Scientist: The target is a bacterial DUF5655 domain-containing protein.

Target sequence: MSFQAYLDTVKKQTGMDPADFRAAAEAKGLLADGVKTGEIVAWLAADYELGRGHAMAIVATLKPTRAADKSDDPVAAHFTGAKSHWRATFDRLVSSAGEFGPVALAPTNSYIGLTKGRAKFAIVAVTADRLDVGIKLKGAEPTHRIEAAGSWNSMVTHRVRITDPAQLDDELLDWLRRAYEAV

Starting minibinder: SLLMKQLKEIKEMQNFLKFIADTIEDTVKDYNNETSKLKREELKQAIKAHANDYAHFAGDYMGLIKQFLKDLN

The predicted pose of the binder on its target:
Amino acid sequence: MSFQAYLDTVKKQTGMDPADFRAAAEAKGLLADGVKTGEIVAWLAADYELGRGHAMAIVATLKPTRAADKSDDPVAAHFTGAKSHWRATFDRLVSSAGEFGPVALAPTNSYIGLTKGRAKFAIVAVTADRLDVGIKLKGAEPTHRIEAAGSWNSMVTHRVRITDPAQLDDELLDWLRRAYEAV
Amino acid sequence: SLLMKQLKEIKEMQNFLKFIADTIEDTVKDYNNETSKLKREELKQAIKAHANDYAHFAGDYMGLIKQFLKDLN
Repeated sequence: MSFQAYLDTVKKQTGMDPADFRAAAEAKGLLADGVKTGEIVAWLAADYELGRGHAMAIVATLKPTRAADKSDDPVAAHFTGAKSHWRATFDRLVSSAGEFGPVALAPTNSYIGLTKGRAKFAIVAVTADRLDVGIKLKGAEPTHRIEAAGSWNSMVTHRVRITDPAQLDDELLDWLRRAYEAV
Repeated sequence: SLLMKQLKEIKEMQNFLKFIADTIEDTVKDYNNETSKLKREELKQAIKAHANDYAHFAGDYMGLIKQFLKDLN
């Protein structure tokens, strides 16, 4: 059963949608800070004869969404906690890549893709201690610094491991530019 | 499309499970900070009730996933 199906059942049984329940709850002071979920469930059971599951579904519509850890910003999710210090370096990388031409961000759960149109030319993956740059430049000879990606990520050909923001330098930007132009 | 509608339903149920998990967390925090024997027992029963809710809706969530897989075939 879907979440909406629970709400549809409540509408059928009571004639009320979540906005109607919000107005009723507000009138009773049940939206005030400190009011517990169980108190609202008890009210819904008493006044509207809702079963617990349906009451919980209504309460879920009345409570504010928890703040930004349920973020609508999937890029920001990569820079939380011990990773937060890498955000400035990432912003500088994206700004510098923007000088090559239009760049779009394609975040996943594990890394942030950099694209030219729909073509990925690089990725960024962040840990507490590193900002790893994946580069898609088929046929380019690896160096000790710009190493073959191996099994690390199949979408790129090379990896550069950055442990210090100063390592986002002109050499690395030149590799990024070459990858951008190759796609 | 049918698949995109199903994904929306799956994500909505996932968000609801997250709400229940957050409710359990808040109730556990209240329980850990409560000193009244009577109120601690009430909070324990609330934790059990919310955990049972989570288990029930986790079944609905699994059903949505199974239907999504079925409709891909």

Colleague: All structures and effects here are computed predictions, so real binding may differ.

Scientist: The first design changes the binder's lysine 18 to threonine and aspartate 22 to asparagine. What happens?

Colleague: Lys18 has no lasting target contact, while Asp22 makes a salt bridge and a backbone hydrogen bond with the target's Arg66. Predicted binding is essentially unchanged, so the starting design remains the parent, the one we build on. Thr18 stays free, and Asn22 only rests against Arg66. The binder's Glu25 and Asp26 also pair with that arginine, which may make one charge dispensable.

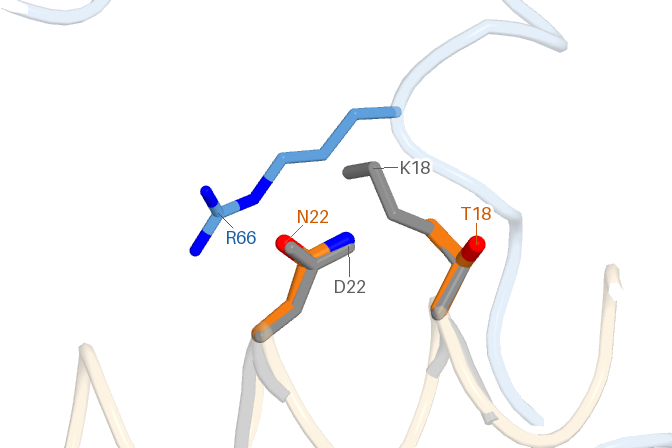
Lysine 18 to threonine and aspartate 22 to asparagine with target Arg66, the old binder overlaid on the new pose (old side chains gray, new orange, target blue). In every panel, a dashed line is a polar contact in that particular model; the text goes by what most predictions agree on, which may be fewer bonds.

Scientist: What about phenylalanine 19 to isoleucine, with alanine 49 to glycine?

Colleague: Phe19 lies against the target's Val59, Ala60 and Lys63, and Ala49 grazes its Arg52. Predicted affinity decreases. Ile19 meets the target's Ala60 and Thr65, while Gly49 still grazes Arg52. Isoleucine may cover the patch less well than a broad ring, and glycine may loosen the second helix, but their effects can't be separated.

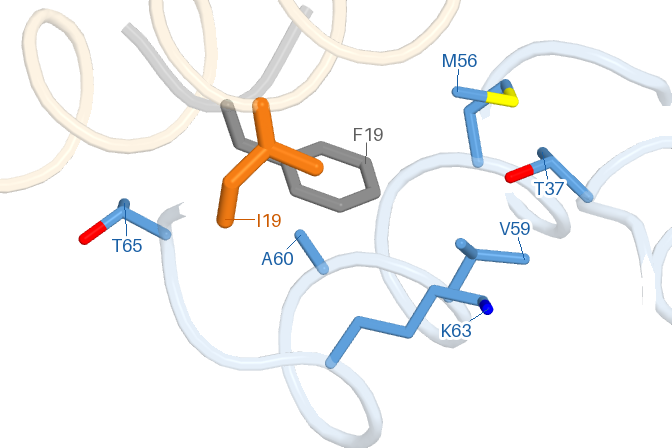
Phenylalanine 19 to isoleucine, with target residues including Val59, Ala60, Lys63 and Thr65.

Scientist: And alanine 55 to valine?

Colleague: Ala55 is on the second helix, without a regular partner on the target. Predicted binding stays about level. Valine finds no partner either, so its extra bulk probably never reaches the interface.

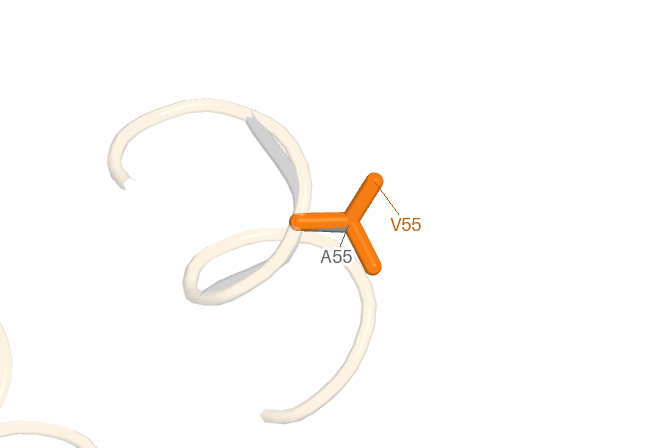
Alanine 55 to valine, with no target residue near enough to draw.

Scientist: How does leucine 64 to aspartate fare?

Colleague: Leu64, late in the second helix, leans on the target's Ser2. The substitution brings a predicted loss. Asp64 only brushes the target's Met1 and Ser2, and the binder's Asp60 loses its hydrogen bond to the Met1 backbone. A second negative charge one turn from Asp60 may unsettle this end of the interface, and aspartate also favors helices less than leucine does.

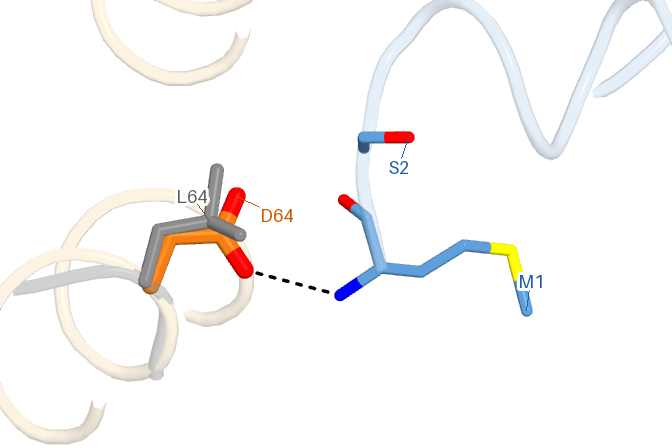
Leucine 64 to aspartate beside target Met1 and Ser2.

Scientist: What does histidine 56 to methionine do?

Colleague: The binder's His56 hydrogen bonds to the target's Tyr6. Predicted affinity hardly moves. The methionine gives up that bond and just reaches the target's Gly53, suggesting that the bond contributes little overall.

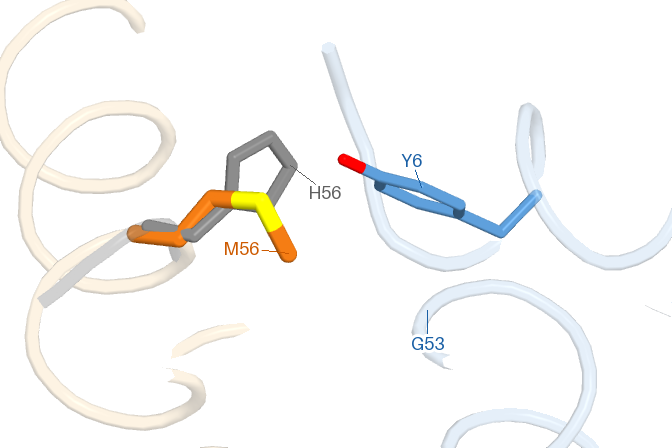
Histidine 56 to methionine near target Tyr6 and Gly53.

Scientist: Suppose we change alanine 49 to glutamine.

Colleague: Ala49 has only a glancing contact with the target's Arg52. There is no clear predicted gain or loss. The longer glutamine does settle against Arg52, but contact between two flexible polar side chains may earn too little to matter.

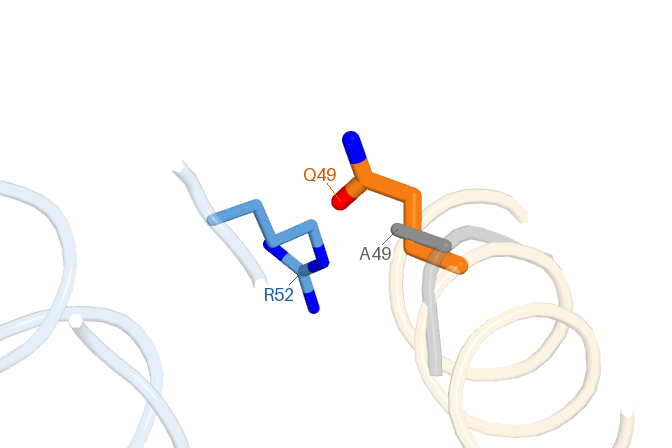
Alanine 49 to glutamine next to target Arg52.

Scientist: How about aspartate 30 to glutamate together with histidine 50 to phenylalanine?

Colleague: Asp30 forms a salt bridge with the target's Lys36, and His50 hydrogen bonds to its Arg52. Predicted binding is improved, and this design becomes the parent. Glu30 keeps the bridge, while Phe50 trades the hydrogen bond for packing against the target's Thr37 and Met56. Covering nonpolar surface with a ring is a plausible explanation, though neither substitution appears alone.

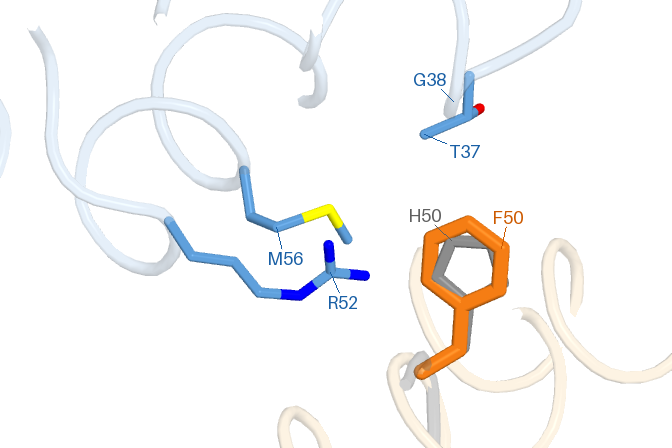
Histidine 50 to phenylalanine among target Thr37, Gly38, Arg52 and Met56.

Scientist: On that parent, what comes of leucine 69 to isoleucine?

Colleague: Leu69 sits near the binder's C-terminus and doesn't engage the target. Predicted binding is much the same. Ile69 doesn't engage it either, and the two side chains are probably too alike to disturb the helix much.

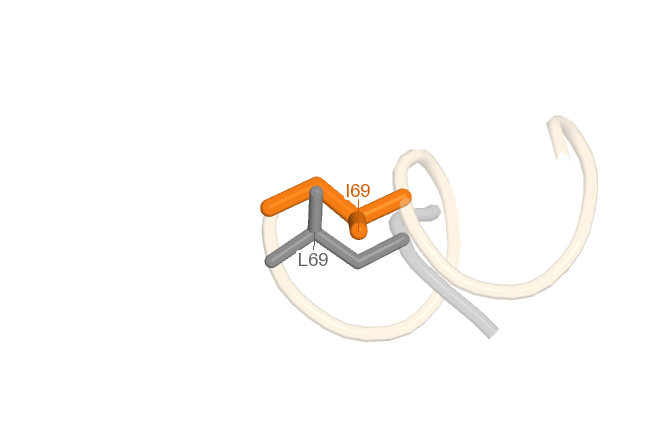
Leucine 69 to isoleucine, with no target residue close enough to show.

Scientist: And alanine 49 to glutamate?

Colleague: Ala49 still just skims the target's Arg52. Predicted affinity holds steady, even though Glu49 forms a salt bridge with it. The binder's Asp53 already pairs with that arginine, and another bridge may barely repay the cost of shedding water. As with glutamine, added contact here brings no evident benefit.

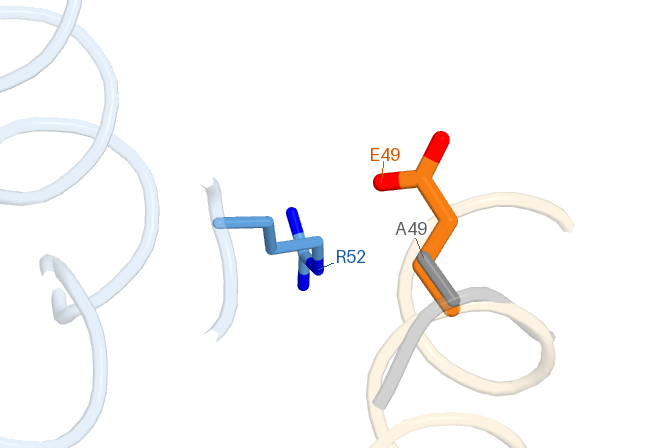
Alanine 49 to glutamate beside target Arg52.

Scientist: What follows from phenylalanine 19 to glutamate plus aspartate 53 to leucine?

Colleague: Phe19 covers the target's Val59, Ala60 and Lys63, while Asp53 lies along its Arg52 in a salt bridge. The predicted loss is large. No reliable bound arrangement emerges, so new contacts can't be described. Placing a charge on a largely nonpolar patch could be costly, as could removing the arginine's partner.

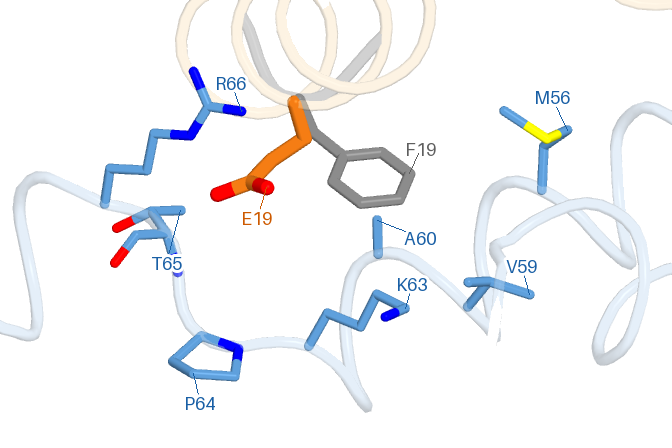
Phenylalanine 19 to glutamate, overlaid on the earlier design's pose, with target residues including Val59, Ala60 and Lys63.

Scientist: What about threonine 23 to valine?

Colleague: Thr23, on the first helix, touches the target's Thr37. Predicted binding is effectively unchanged. Valine has nearly the same shape and keeps the contact, so the hydroxyl seems unnecessary.

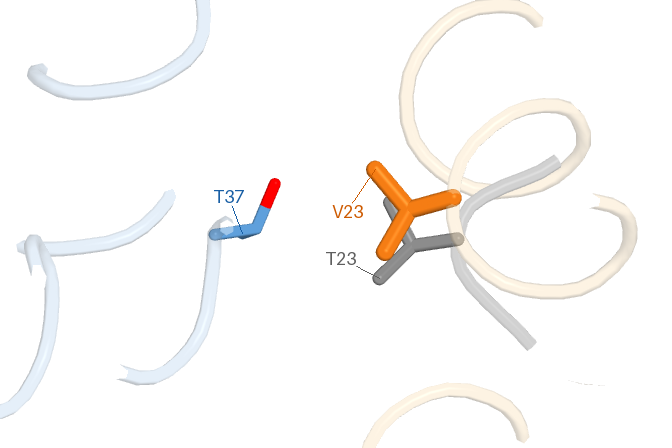
Threonine 23 to valine against target Thr37.

Scientist: How does lysine 11 to glutamate do alongside leucine 69 to isoleucine?

Colleague: Neither Lys11 nor Leu69 is in sustained contact with the target. Predicted affinity is about that of the parent, which stays. Both replacements also remain off the interface, which may be why even a charge reversal makes little difference in this design.

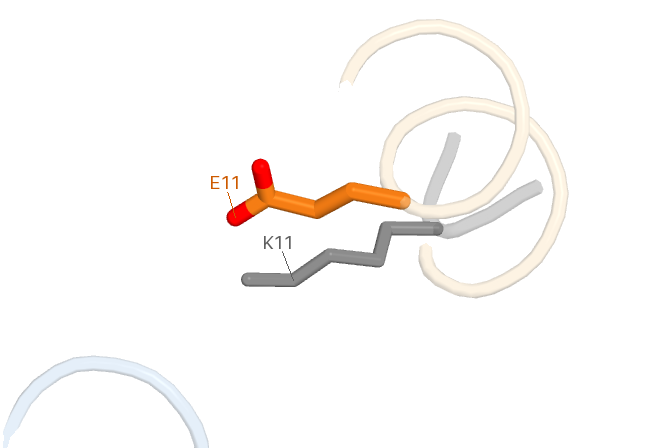
Lysine 11 to glutamate, with no target residue within drawing range.

Scientist: And phenylalanine 19 to isoleucine with glutamate 25 to methionine?

Colleague: Phe19 rests on the target's Val59, Ala60 and Lys63, and Glu25 pairs with its Arg66. Predicted binding is reduced. Ile19 keeps Ala60 and Lys63 but misses Val59, and Met25 has no stable target contact. Both designs containing Ile19 lose Val59 and fall behind, which hints that the ring's reach matters, although each carries a second substitution.

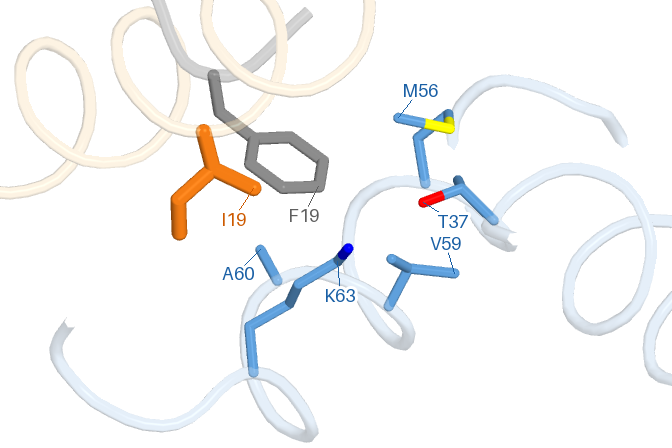
Phenylalanine 19 to isoleucine with target Thr37, Met56, Val59, Ala60 and Lys63.

Scientist: What happens with glutamate 9 to alanine and aspartate 53 to leucine?

Colleague: Glu9 sits against the target's Ser2, and Asp53 bridges to its Arg52. Predicted affinity decreases sharply, and the binder can't be placed with confidence. Leu53 is common to both designs with that result, so I suspect the missing salt bridge, but losing Glu9 may also contribute.

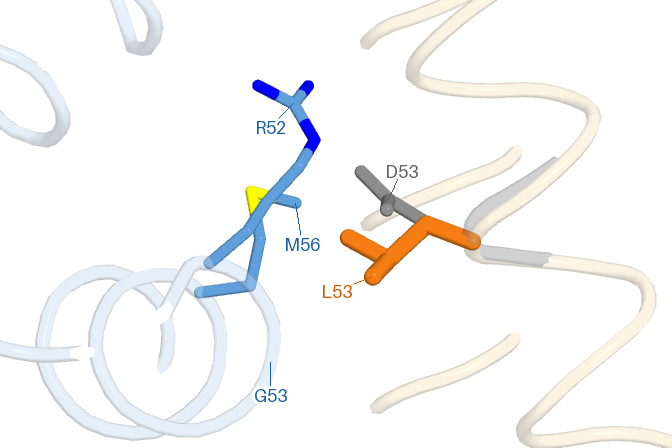
Aspartate 53 to leucine, overlaid on the earlier design's pose, near target Arg52, Gly53 and Met56.

Scientist: Consider phenylalanine 16 to tyrosine with phenylalanine 50 to tryptophan.

Colleague: Phe16 nestles among the target's Phe3, Met56, Ala57 and Ala60, while Phe50 covers its Thr37 and Met56. Predicted binding is greatly reduced, leaving no trustworthy pose to inspect. Tyrosine may push a hydroxyl into nonpolar surroundings, tryptophan may be too bulky for its site, or both.

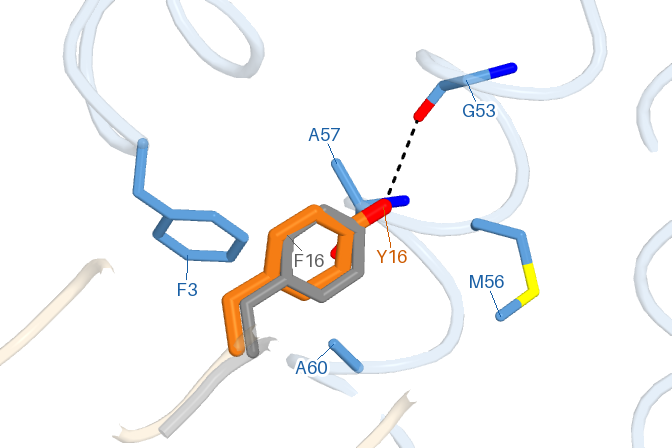
Phenylalanine 16 to tyrosine among target Phe3, Gly53, Met56, Ala57 and Ala60.

Scientist: What about asparagine 32 to lysine and aspartate 60 to isoleucine?

Colleague: Asn32 has no consistent target partner. Asp60 touches the target's Met1 and hydrogen bonds to both that residue's backbone and the target's Tyr6. This gives a predicted gain, and both substitutions enter the parent. Lys32 stays off the interface, while Ile60 packs against Met1 and Tyr6, and the binder's Leu64 loses its contact with target Ser2. Nonpolar packing may suit the methionine and aromatic ring better than a charge does, though Lys32 could contribute indirectly.

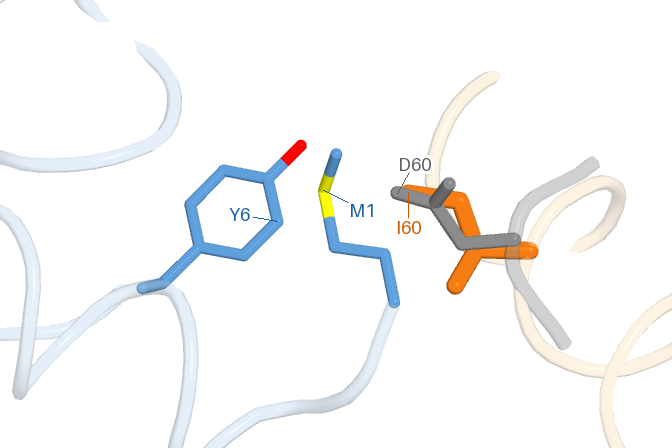
Aspartate 60 to isoleucine beside target Met1 and Tyr6.

Scientist: How do phenylalanine 16 to isoleucine and histidine 56 to valine turn out?

Colleague: Phe16 contacts the target's Phe3, Met56, Ala57 and Ala60, and the binder's His56 hydrogen bonds to target Tyr6. There is a large predicted loss. Ile16 retains only Phe3, and Val56 scarcely reaches Tyr6. Elsewhere, binder Phe19 picks up target Thr37, and binder Ile20 and Asp53 pick up target Met56, without making up the difference. Since methionine can replace His56 with little effect, an underfilled site around Ile16 is the likelier cause, though valine may have its own cost.

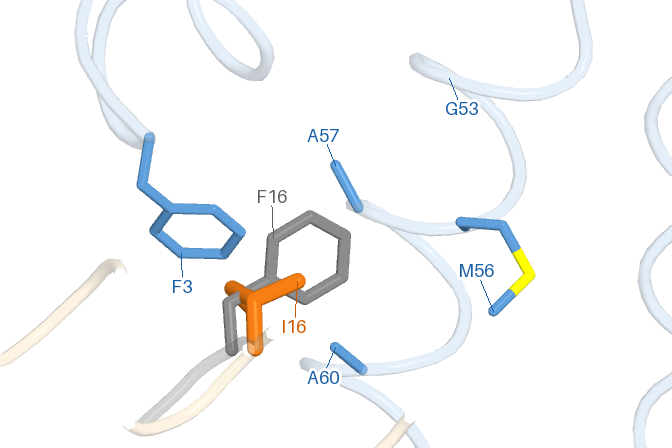
Phenylalanine 16 to isoleucine with target Phe3, Gly53, Met56, Ala57 and Ala60.

Scientist: And lysine 11 to glutamate by itself?

Colleague: Lys11, on the first helix, still has no persistent target contact. Predicted affinity increases, making this the new parent. Glu11 has no such contact either, so the contacts don't explain the result. The same substitution made no clear difference alongside Ile69 on the previous parent, so its benefit may depend on context.

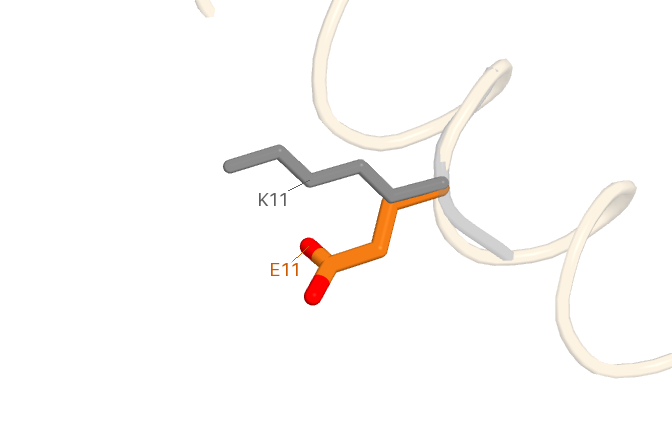
Lysine 11 to glutamate, with no target residue close enough to appear.

Scientist: Which design is best overall?

Colleague: That latest one, whose predicted binding is greatly improved over the start, with a confidently modelled interface. It carries lysine 11 to glutamate, aspartate 30 to glutamate, asparagine 32 to lysine, histidine 50 to phenylalanine and aspartate 60 to isoleucine.

Final sequence: SLLMKQLKEIEEMQNFLKFIADTIEDTVKEYKNETSKLKREELKQAIKAFANDYAHFAGIYMGLIKQFLKDLN

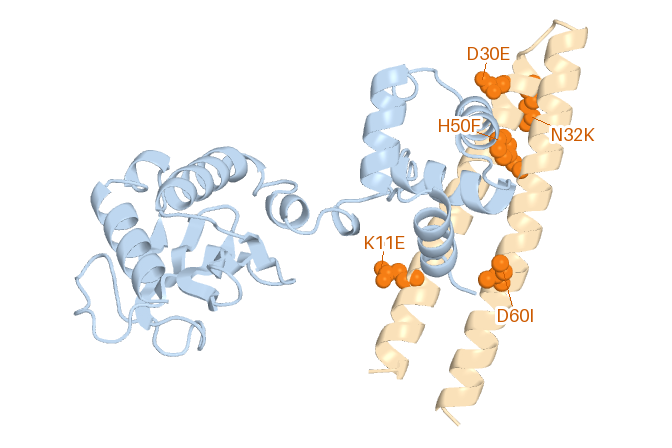
The final complex, with the target pale blue, the binder pale orange and side chains that differ from the start as orange spheres.

Scientist: So what does this target want from a binder?

Colleague: The predictions favor a nonpolar center built from both binder helices. On the first, Phe16 fits among the target's Phe3, Met56, Ala57 and Ala60, and Phe19 covers its Val59 and Ala60. On the second, Phe50 meets the target's Thr37 and Met56, and Ile60 its Met1 and Tyr6. The binder's Phe57 also lies on target Tyr6 and Gly53, though no design varies it.

Around that center, they favor acidic binder residues facing the target's positive charges: Asp53 at Arg52, Glu30 at Lys36, and Asp22, Glu25 and Asp26 at Arg66. Of these, Asp53 appears important, while the charge on Asp22 seems expendable.

Scientist: And what should a designer avoid?

Colleague: The predictions disfavor smaller or more polar side chains at binder positions 16 and 19, leucine at 53 and possibly tryptophan at 50, although all that evidence comes from paired substitutions. Aspartate at 64 gives a predicted loss by itself. Extra polar contacts from position 49 offer little, so the predictions favor keeping the fit of the rings and the Asp53 salt bridge over adding more bonds there.